# Mutations at the interface between a nanobody and an ABM domain protein

## The starting design

The starting design was a 122-residue nanobody directed against an ABM domain-containing protein from Gammaproteobacteria. All structures and binding outcomes described here were computed, and none was measured. Residues are numbered sequentially along each chain, not by an antibody scheme.

Target sequence: MKQSIFVTAELKMNINQPREQVMQAIEQFCLDMQSEEGCLQAIATFDDKAPQRVILWEQYQDRAAIDAHFSMPHTQAFIASEVAELVQAFETQQGVKS

Starting nanobody: DVQLVESGGGLVQPGGSLRLSCAASGFTINDYFMGWFRQAPGKEREFIGAILRHVGTTFYAVSEKGRFTISRDNSKNTLYLQMNSLRPEDTAVYYCAASSDYSRDESAVDYWGQGTLVTVSS

In silico complex, binder last:
Amino acid sequence: MKQSIFVTAELKMNINQPREQVMQAIEQFCLDMQSEEGCLQAIATFDDKAPQRVILWEQYQDRAAIDAHFSMPHTQAFIASEVAELVQAFETQQGVKS
Amino acid sequence: DVQLVESGGGLVQPGGSLRLSCAASGFTINDYFMGWFRQAPGKEREFIGAILRHVGTTFYAVSEKGRFTISRDNSKNTLYLQMNSLRPEDTAVYYCAASSDYSRDESAVDYWGQGTLVTVSS
Repeated sequence: MKQSIFVTAELKMNINQPREQVMQAIEQFCLDMQSEEGCLQAIATFDDKAPQRVILWEQYQDRAAIDAHFSMPHTQAFIASEVAELVQAFETQQGVKS
Repeated sequence: DVQLVESGGGLVQPGGSLRLSCAASGFTINDYFMGWFRQAPGKEREFIGAILRHVGTTFYAVSEKGRFTISRDNSKNTLYLQMNSLRPEDTAVYYCAASSDYSRDESAVDYWGQGTLVTVSS
């Protein structure tokens, strides 16, 4: 069985735009990601204690799906919009169960 | 042994262009997040930009957008930084970096080059 890949990404919302508009853009990006064939999950969560911090909780079928995600027009448009900066990202898998 | 060796630094006039190279050995650059940092005299080392493994999407610090371009040549295992419209404020030691995860934080870098000095005279 193929093991899916989880991506946890930290974004920092830019303060040059109204926060509600930036949040809406990030949520729309997650909806666009959910439309990708190889994307199994895309959820944004927002940090009340650090208001610019957003965590994206993503899951992909395989490496090819991650590569396809970065080639998508909606991904390129989101990056070009500069509503948020990518701070860091981790790729992980579920642990092997004994 | 892993090595990153930067080259291409030097003296350039304001408004000029320069291309830095970073030759990697001991690993395949396509399998890592490759990036550039710089350190101006008396300042903290700062992130310039990075190129993602495989697909090669690039990310840049906001202050450098539009002037700098990161690229790689996997057949030569070499990372590049094209710098245009150079200003005196760009004077710094430029470092090549490799990491297993994407991060703008220098503490996440696994391997550093020795640095190459770029001087932009006013």

The nanobody covered two adjoining surfaces. Its CDR2 lay mainly against a helical surface formed by target Arg63, Asp67, Phe70 and Ile79. Its CDR3 ran along the target strand from Glu85 to Glu91, and its framework residue Val62 touched target Glu85. Each candidate was made by mutating the current lead, the best nanobody so far, and was compared with it.

## The target strand and its neighbouring helices

The first candidate carried R104L in CDR3. Arg104 had rested against target Val87, shared a backbone hydrogen bond with it, and bonded to the backbone of target Leu86. The modelled interface deteriorated sharply, and the nanobody could no longer be placed reliably. Leucine keeps the backbone groups, so the loss probably reflected a need for arginine's long, polar side chain.

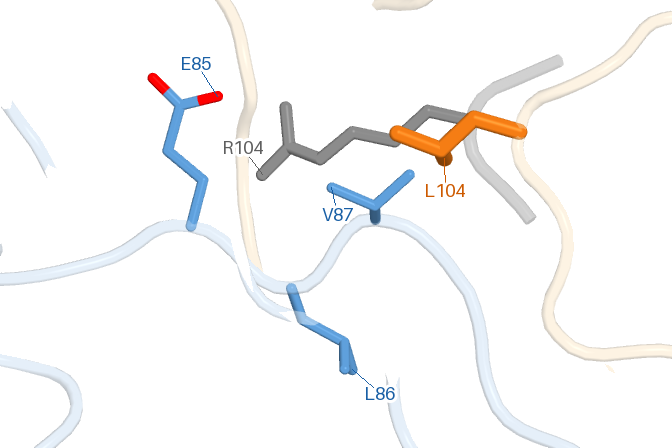
R104L is overlaid on the earlier pose, with the old side chain in gray, the new one in orange, and target Glu85, Leu86 and Val87 in blue. Dashes in these pictures mark polar contacts in a single prediction; a bond that most other predictions lack is treated as absent in the text.

F59R replaced a CDR2 ring that had packed against target Ile79 and Leu86. The mutation was predicted to be very harmful. No dependable binding arrangement emerged, plausibly because a charged group is costly to bury against two aliphatic side chains.

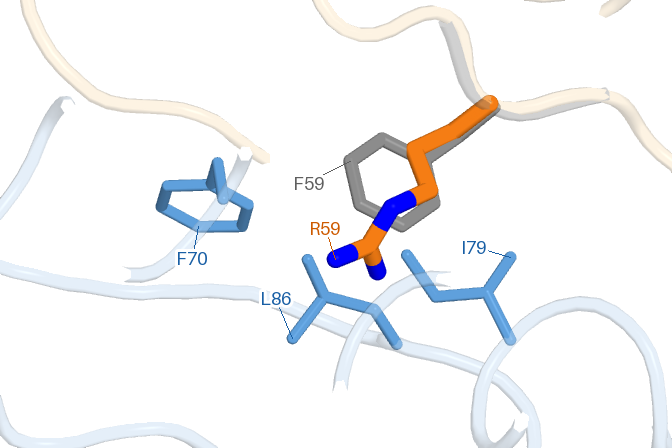
F59R is superimposed on the earlier pose beside target Phe70, Ile79 and Leu86.

The next candidate combined H54N in CDR2 with D101R in CDR3. His54 had touched target Arg63, and Asp101 had touched target Phe90. The modelled interface improved, and both mutations were carried forward. Asn54 now lay against target Asp67 and hydrogen-bonded to it, while Arg101 kept the Phe90 contact and added a hydrogen bond to target Gln88. Either new bond could have contributed, since neither mutation was tested alone.

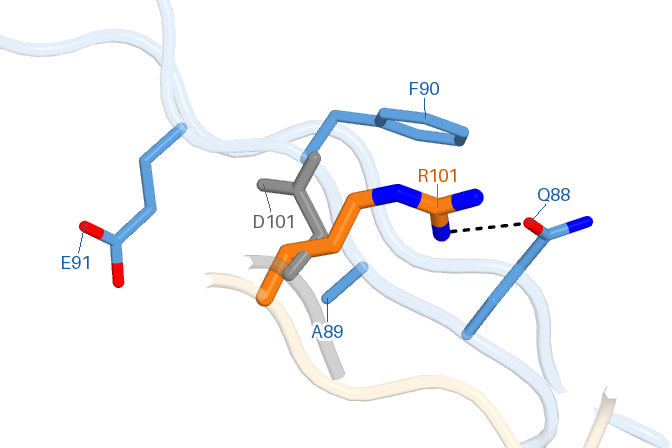
D101R is shown with target Gln88, Ala89, Phe90 and Glu91.

R53K altered a CDR2 arginine that formed a salt bridge with target Glu91 while sitting near the like charge of target Arg63. It was predicted to be harmless but offered no clear gain, so the current lead kept Arg53. Lys53 remained near target Arg63 and lost the salt bridge, which suggested that this version of the nanobody could manage without it.

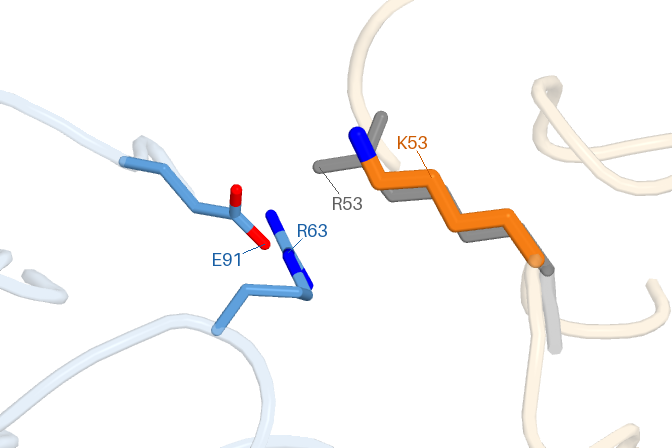
R53K appears with target Arg63 and Glu91.

Y102A removed a CDR3 ring that had lain across target Leu86, Val87 and Gln88. Tyr102 had also hydrogen-bonded to the backbone of target Leu86 and paired its own backbone with that of target Ala89. The modelled interaction got much weaker, leaving no trustworthy pose. Alanine can still pair through its backbone, so the tyrosine side chain was probably needed to hold the loop on the strand.

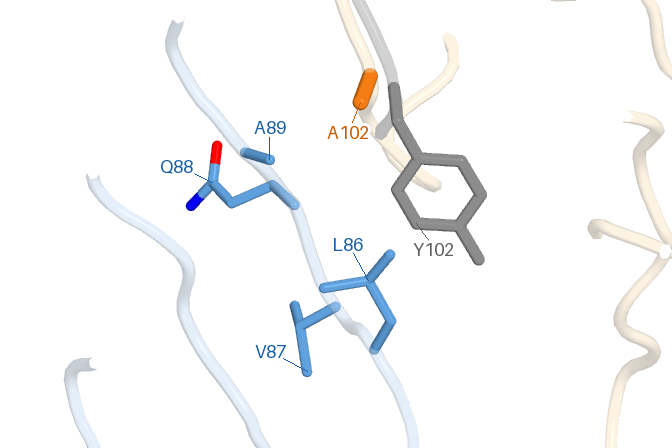
Y102A is overlaid on the earlier pose along target Leu86, Val87, Gln88 and Ala89.

## In and around the CDR2 and CDR3 contacts

V55S put a small polar residue where the nanobody's Val55 had touched target Asp67 and Phe70. The modelled interface was essentially as good as before, and the mutation was not kept. Ser55 retained only the Phe70 contact, while nanobody Thr57 regained a contact with that ring that had lapsed in the current lead. The loss and the gain may have offset each other.

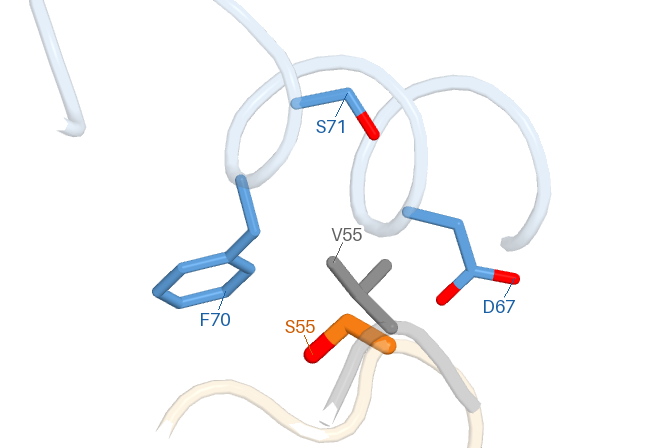
V55S is shown beside target Asp67, Phe70 and Ser71.

S103L enlarged a CDR3 serine that only grazed target Val87 and Gln88. The change was expected to hurt severely, and no well-defined complex was obtained. The serine's sparse contacts did not explain this, although its place between nanobody Tyr102 and Arg104 suggested a role in shaping the loop.

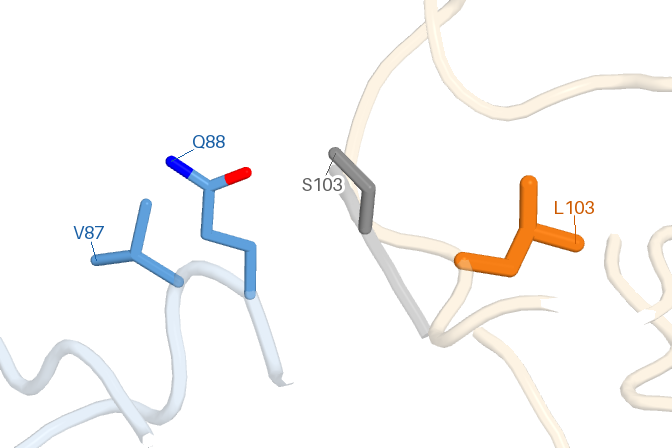
S103L is laid onto the earlier pose next to target Val87 and Gln88.

G56D added an acidic side chain at a CDR2 position with no consistent target contact. The modelled interaction got stronger, and this candidate became the current lead. Asp56 made no lasting contact either. Elsewhere, nanobody Thr57 gained packing against target Phe70, and nanobody Arg104 lost a contact it had acquired with target Glu85. Replacing a flexible glycine may have steadied CDR2, but the contacts did not establish a cause.

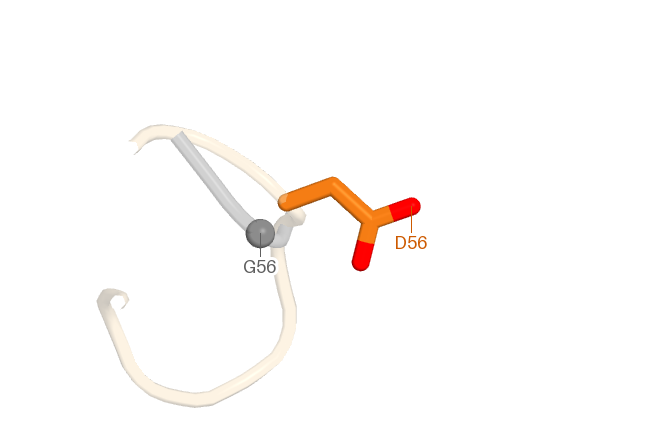
G56D is shown with no target residue near enough to be drawn.

R53K and T57N were then introduced together. Arg53 had been paired with target Glu91 near target Arg63, and Thr57 had rested on target Phe70. The pair was predicted to be highly harmful, and the nanobody's position became uncertain. A lost salt bridge or poorer packing by the more polar asparagine could have been responsible, but this candidate could not separate them.

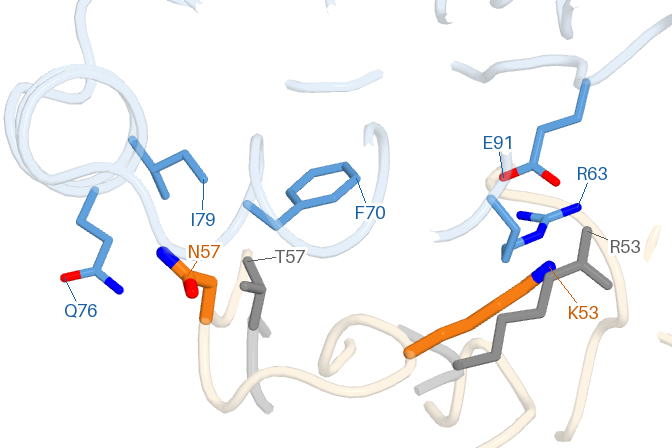
T57N and R53K appear with target Arg63, Phe70, Gln76, Ile79 and Glu91.

S103A removed only the hydroxyl of the nanobody serine that brushed target Val87 and Gln88. The modelled interface deteriorated greatly, with no reliable placement. Because both alanine and leucine fared badly, bulk alone was an unlikely explanation. The hydroxyl may have supported the conformation of CDR3.

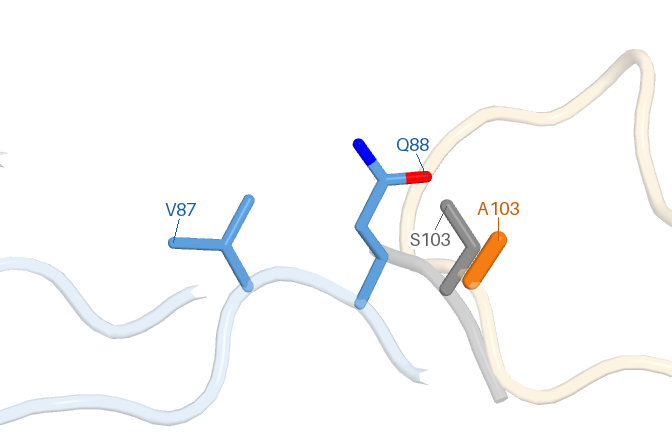
S103A is superimposed on the earlier pose beside target Val87 and Gln88.

## The region around target Glu91

R53K was tested alone again, now in the lead containing Asp56, where Arg53 still bridged to target Glu91 and lay near target Arg63. This time the modelled interaction got far weaker, and no convincing pose was found. The two leads differed only by G56D, so tolerance of lysine appeared to depend on the rest of the loop. R53K could therefore have accounted for the outcome of its pairing with T57N, leaving the effect of Asn57 unknown.

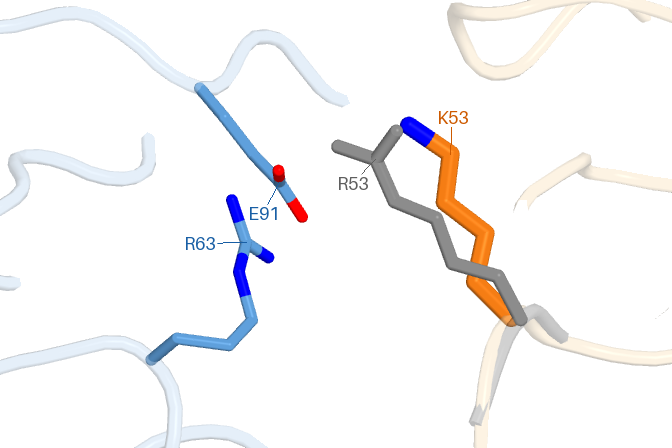
R53K is overlaid on the earlier pose with target Arg63 and Glu91.

F33H changed a CDR1 phenylalanine that made only glancing contact with target Glu91. It was predicted to be helpful and was carried forward. His33 had no persistent target contact, but nanobody Arg53 now packed against target Arg63, and nanobody Asn54 recovered its hydrogen bond to target Asp67, which had been missing from the preceding lead. A smaller, more polar ring may have suited this charged neighbourhood and let CDR2 settle.

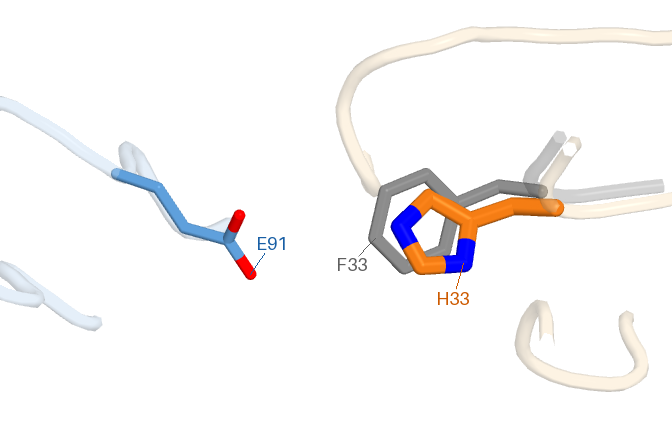
F33H is shown with target Glu91.

## The target Phe70 surface and the adjoining strand

L52T shortened a CDR2 leucine that packed against target Phe70. The mutation was expected to hurt and was not retained. Thr52 still touched the ring, but the contacts around it shifted: nanobody Thr57 hydrogen-bonded to the Phe70 backbone, nanobody Phe59 gained contact with Phe70, and nanobody Val55 lost it. These rearrangements apparently did not make up for leucine's larger nonpolar surface.

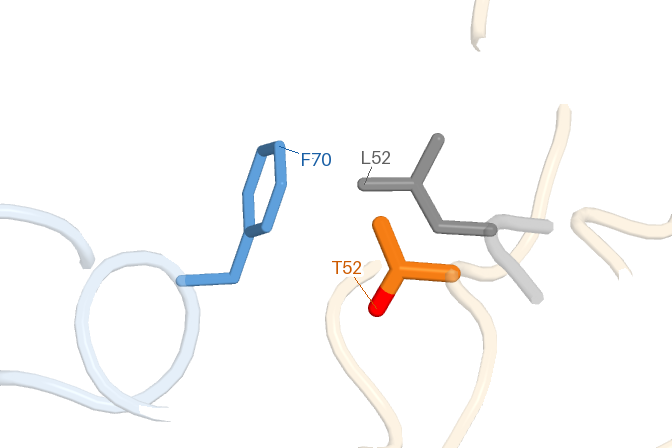
L52T appears beside target Phe70.

Another candidate paired L52I with R104D. Leu52 had touched target Phe70. Arg104 by now packed against target Glu85 and Val87 and formed a salt bridge with Glu85, alongside its bonds to the strand backbone. The modelled interface deteriorated severely, and no dependable complex remained. Placing aspartate near target Glu85 probably turned attraction into repulsion, although the differently branched Ile52 may also have contributed.

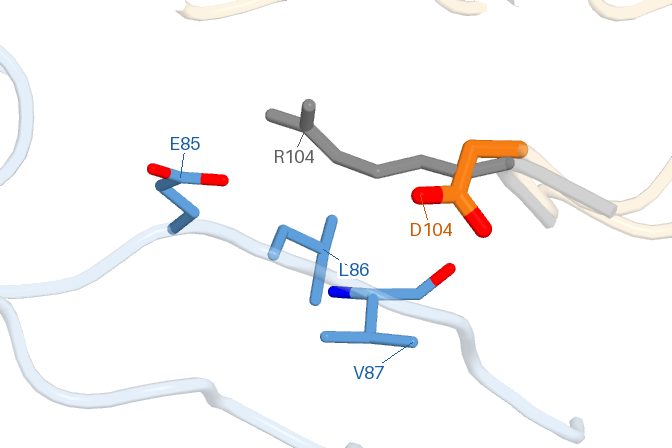
R104D is laid onto the earlier pose with target Glu85, Leu86 and Val87.

S103L was repeated in the current lead, where Ser103 still made only marginal contact with target Val87 and Gln88. It was again predicted to be very harmful, and the binding arrangement was unresolved. The gains in CDR1 and CDR2 had not made leucine acceptable, consistent with a local need for serine in CDR3.

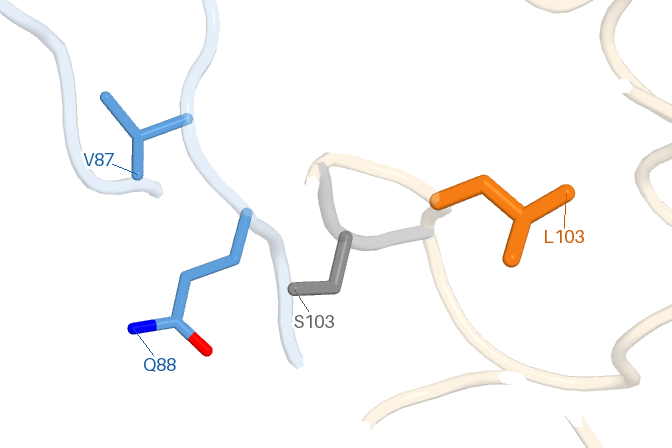
S103L is overlaid on the earlier pose beside target Val87 and Gln88.

T57I replaced the nanobody threonine resting on target Phe70 with a larger, wholly nonpolar side chain. The modelled interaction got much weaker. Ile57 still touched Phe70, while nanobody Arg53 lost its packing against target Arg63. The extra bulk or missing hydroxyl may have shifted CDR2, but this modest change in contacts did not explain the size of the loss.

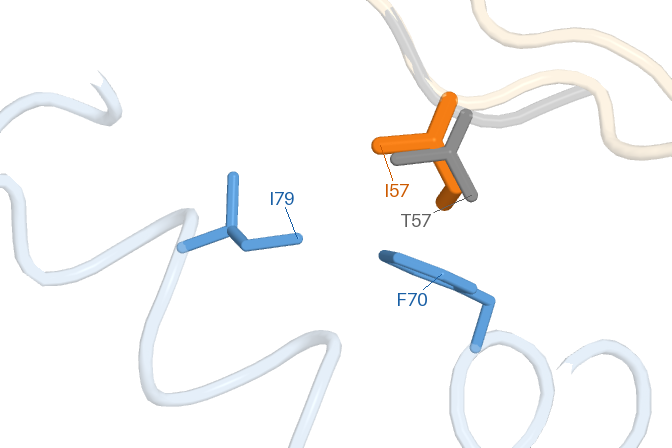
T57I is shown with target Phe70 and Ile79.

N54Y and Y102N altered both loops at once. Asn54 had touched and hydrogen-bonded to target Asp67, and Tyr102 had engaged the target strand from Leu86 to Ala89. The combination was expected to hurt greatly, and it yielded no reliable pose. Loss of the Tyr102 ring was a plausible cause, given the Y102A result, but an effect of the bulky Tyr54 could not be excluded.

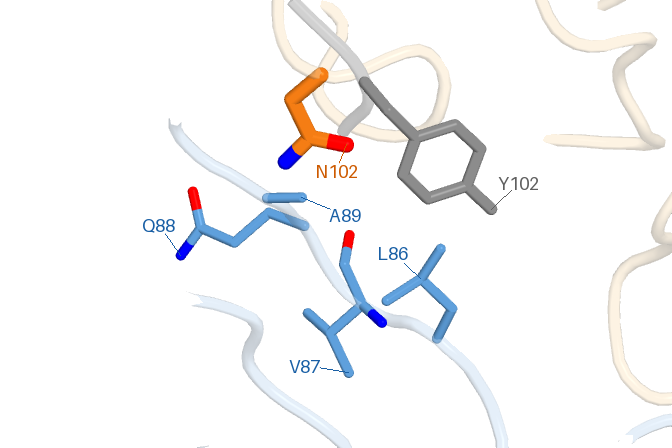
Y102N is superimposed on the earlier pose along target Leu86, Val87, Gln88 and Ala89.

F59Y was combined with R104F. Phe59 had packed against target Ile79 and Leu86, while Arg104 had paired with target Glu85 and bonded to the backbone of target Leu86 and Val87. The modelled interface deteriorated sharply, leaving the nanobody without a settled position. Phenylalanine, like leucine and aspartate before it, lacks arginine's positive charge and side-chain hydrogen-bond donors. That may have been decisive, though the Tyr59 hydroxyl could also have been poorly suited to its nonpolar site.

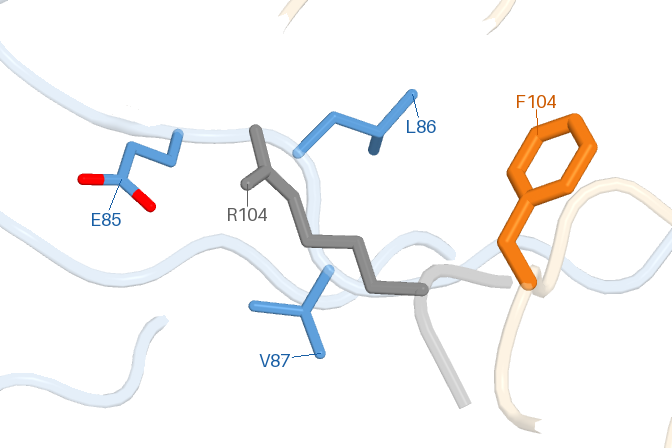
R104F is overlaid on the earlier pose with target Glu85, Leu86 and Val87.

V55W placed a large aromatic group where the nanobody's Val55 touched target Asp67 and Phe70. It was predicted to be strongly harmful. Trp55 kept both contacts and also reached target Ile66, but its neighbours suffered: Arg53 lost its packing against target Arg63, Asn54 its hydrogen bond to target Asp67, and Thr57 its contact with target Phe70. Since serine had been tolerated here in an earlier lead, excess size probably displaced the loop.

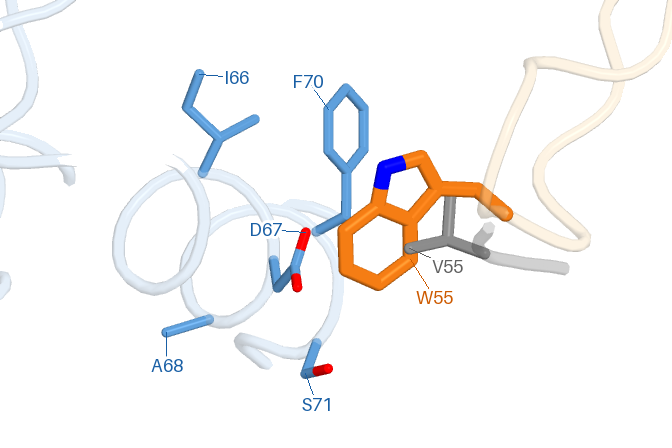
V55W appears among target Ile66, Asp67, Ala68, Phe70 and Ser71.

## The complete interface

The best design overall was the lead established by F33H, which also carried H54N, G56D and D101R. Its modelled interaction was far stronger than that of the starting nanobody, and its interface was predicted with confidence. In this complex, nanobody Arg101 also touched target Ala89, and framework Lys65 formed a salt bridge with target Glu82.

Final nanobody: DVQLVESGGGLVQPGGSLRLSCAASGFTINDYHMGWFRQAPGKEREFIGAILRNVDTTFYAVSEKGRFTISRDNSKNTLYLQMNSLRPEDTAVYYCAASSRYSRDESAVDYWGQGTLVTVSS

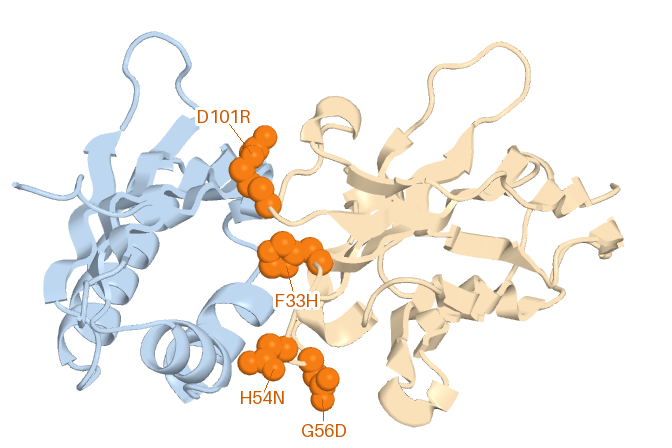
The whole final complex is shown with the target in pale blue, the nanobody in pale orange, and the side chains that differ from the start as orange spheres.

## What this target wants from a binder

Along the target strand, the predictions favor a CDR3 that pairs with the exposed backbone and keeps Tyr102, Ser103 and Arg104. Tyrosine supplies a broad ring and a hydrogen bond, arginine complements target Glu85, and serine probably maintains the loop's shape. Every candidate that altered one of these residues was predicted to bind much more weakly.

On the helical surface, the predictions favor closely fitted packing, with binder Leu52, Val55 and Thr57 around target Phe70, and binder Phe59 against target Ile79 and Leu86. They also favor polar partners nearby: Arg53 for target Glu91 and, tested only as a pair, Asn54 for target Asp67 and Arg101 for target Gln88. Binder His33 and Asp56 are expected to help indirectly.

The changes to avoid in the binder are a bulky residue at position 55, threonine at 52, isoleucine at 57, a positive charge at 59, and lysine at 53 once Asp56 is present. In these predictions, a residue with little target contact was not necessarily free to change, and a mutation that was harmless in one lead could be very harmful in the next.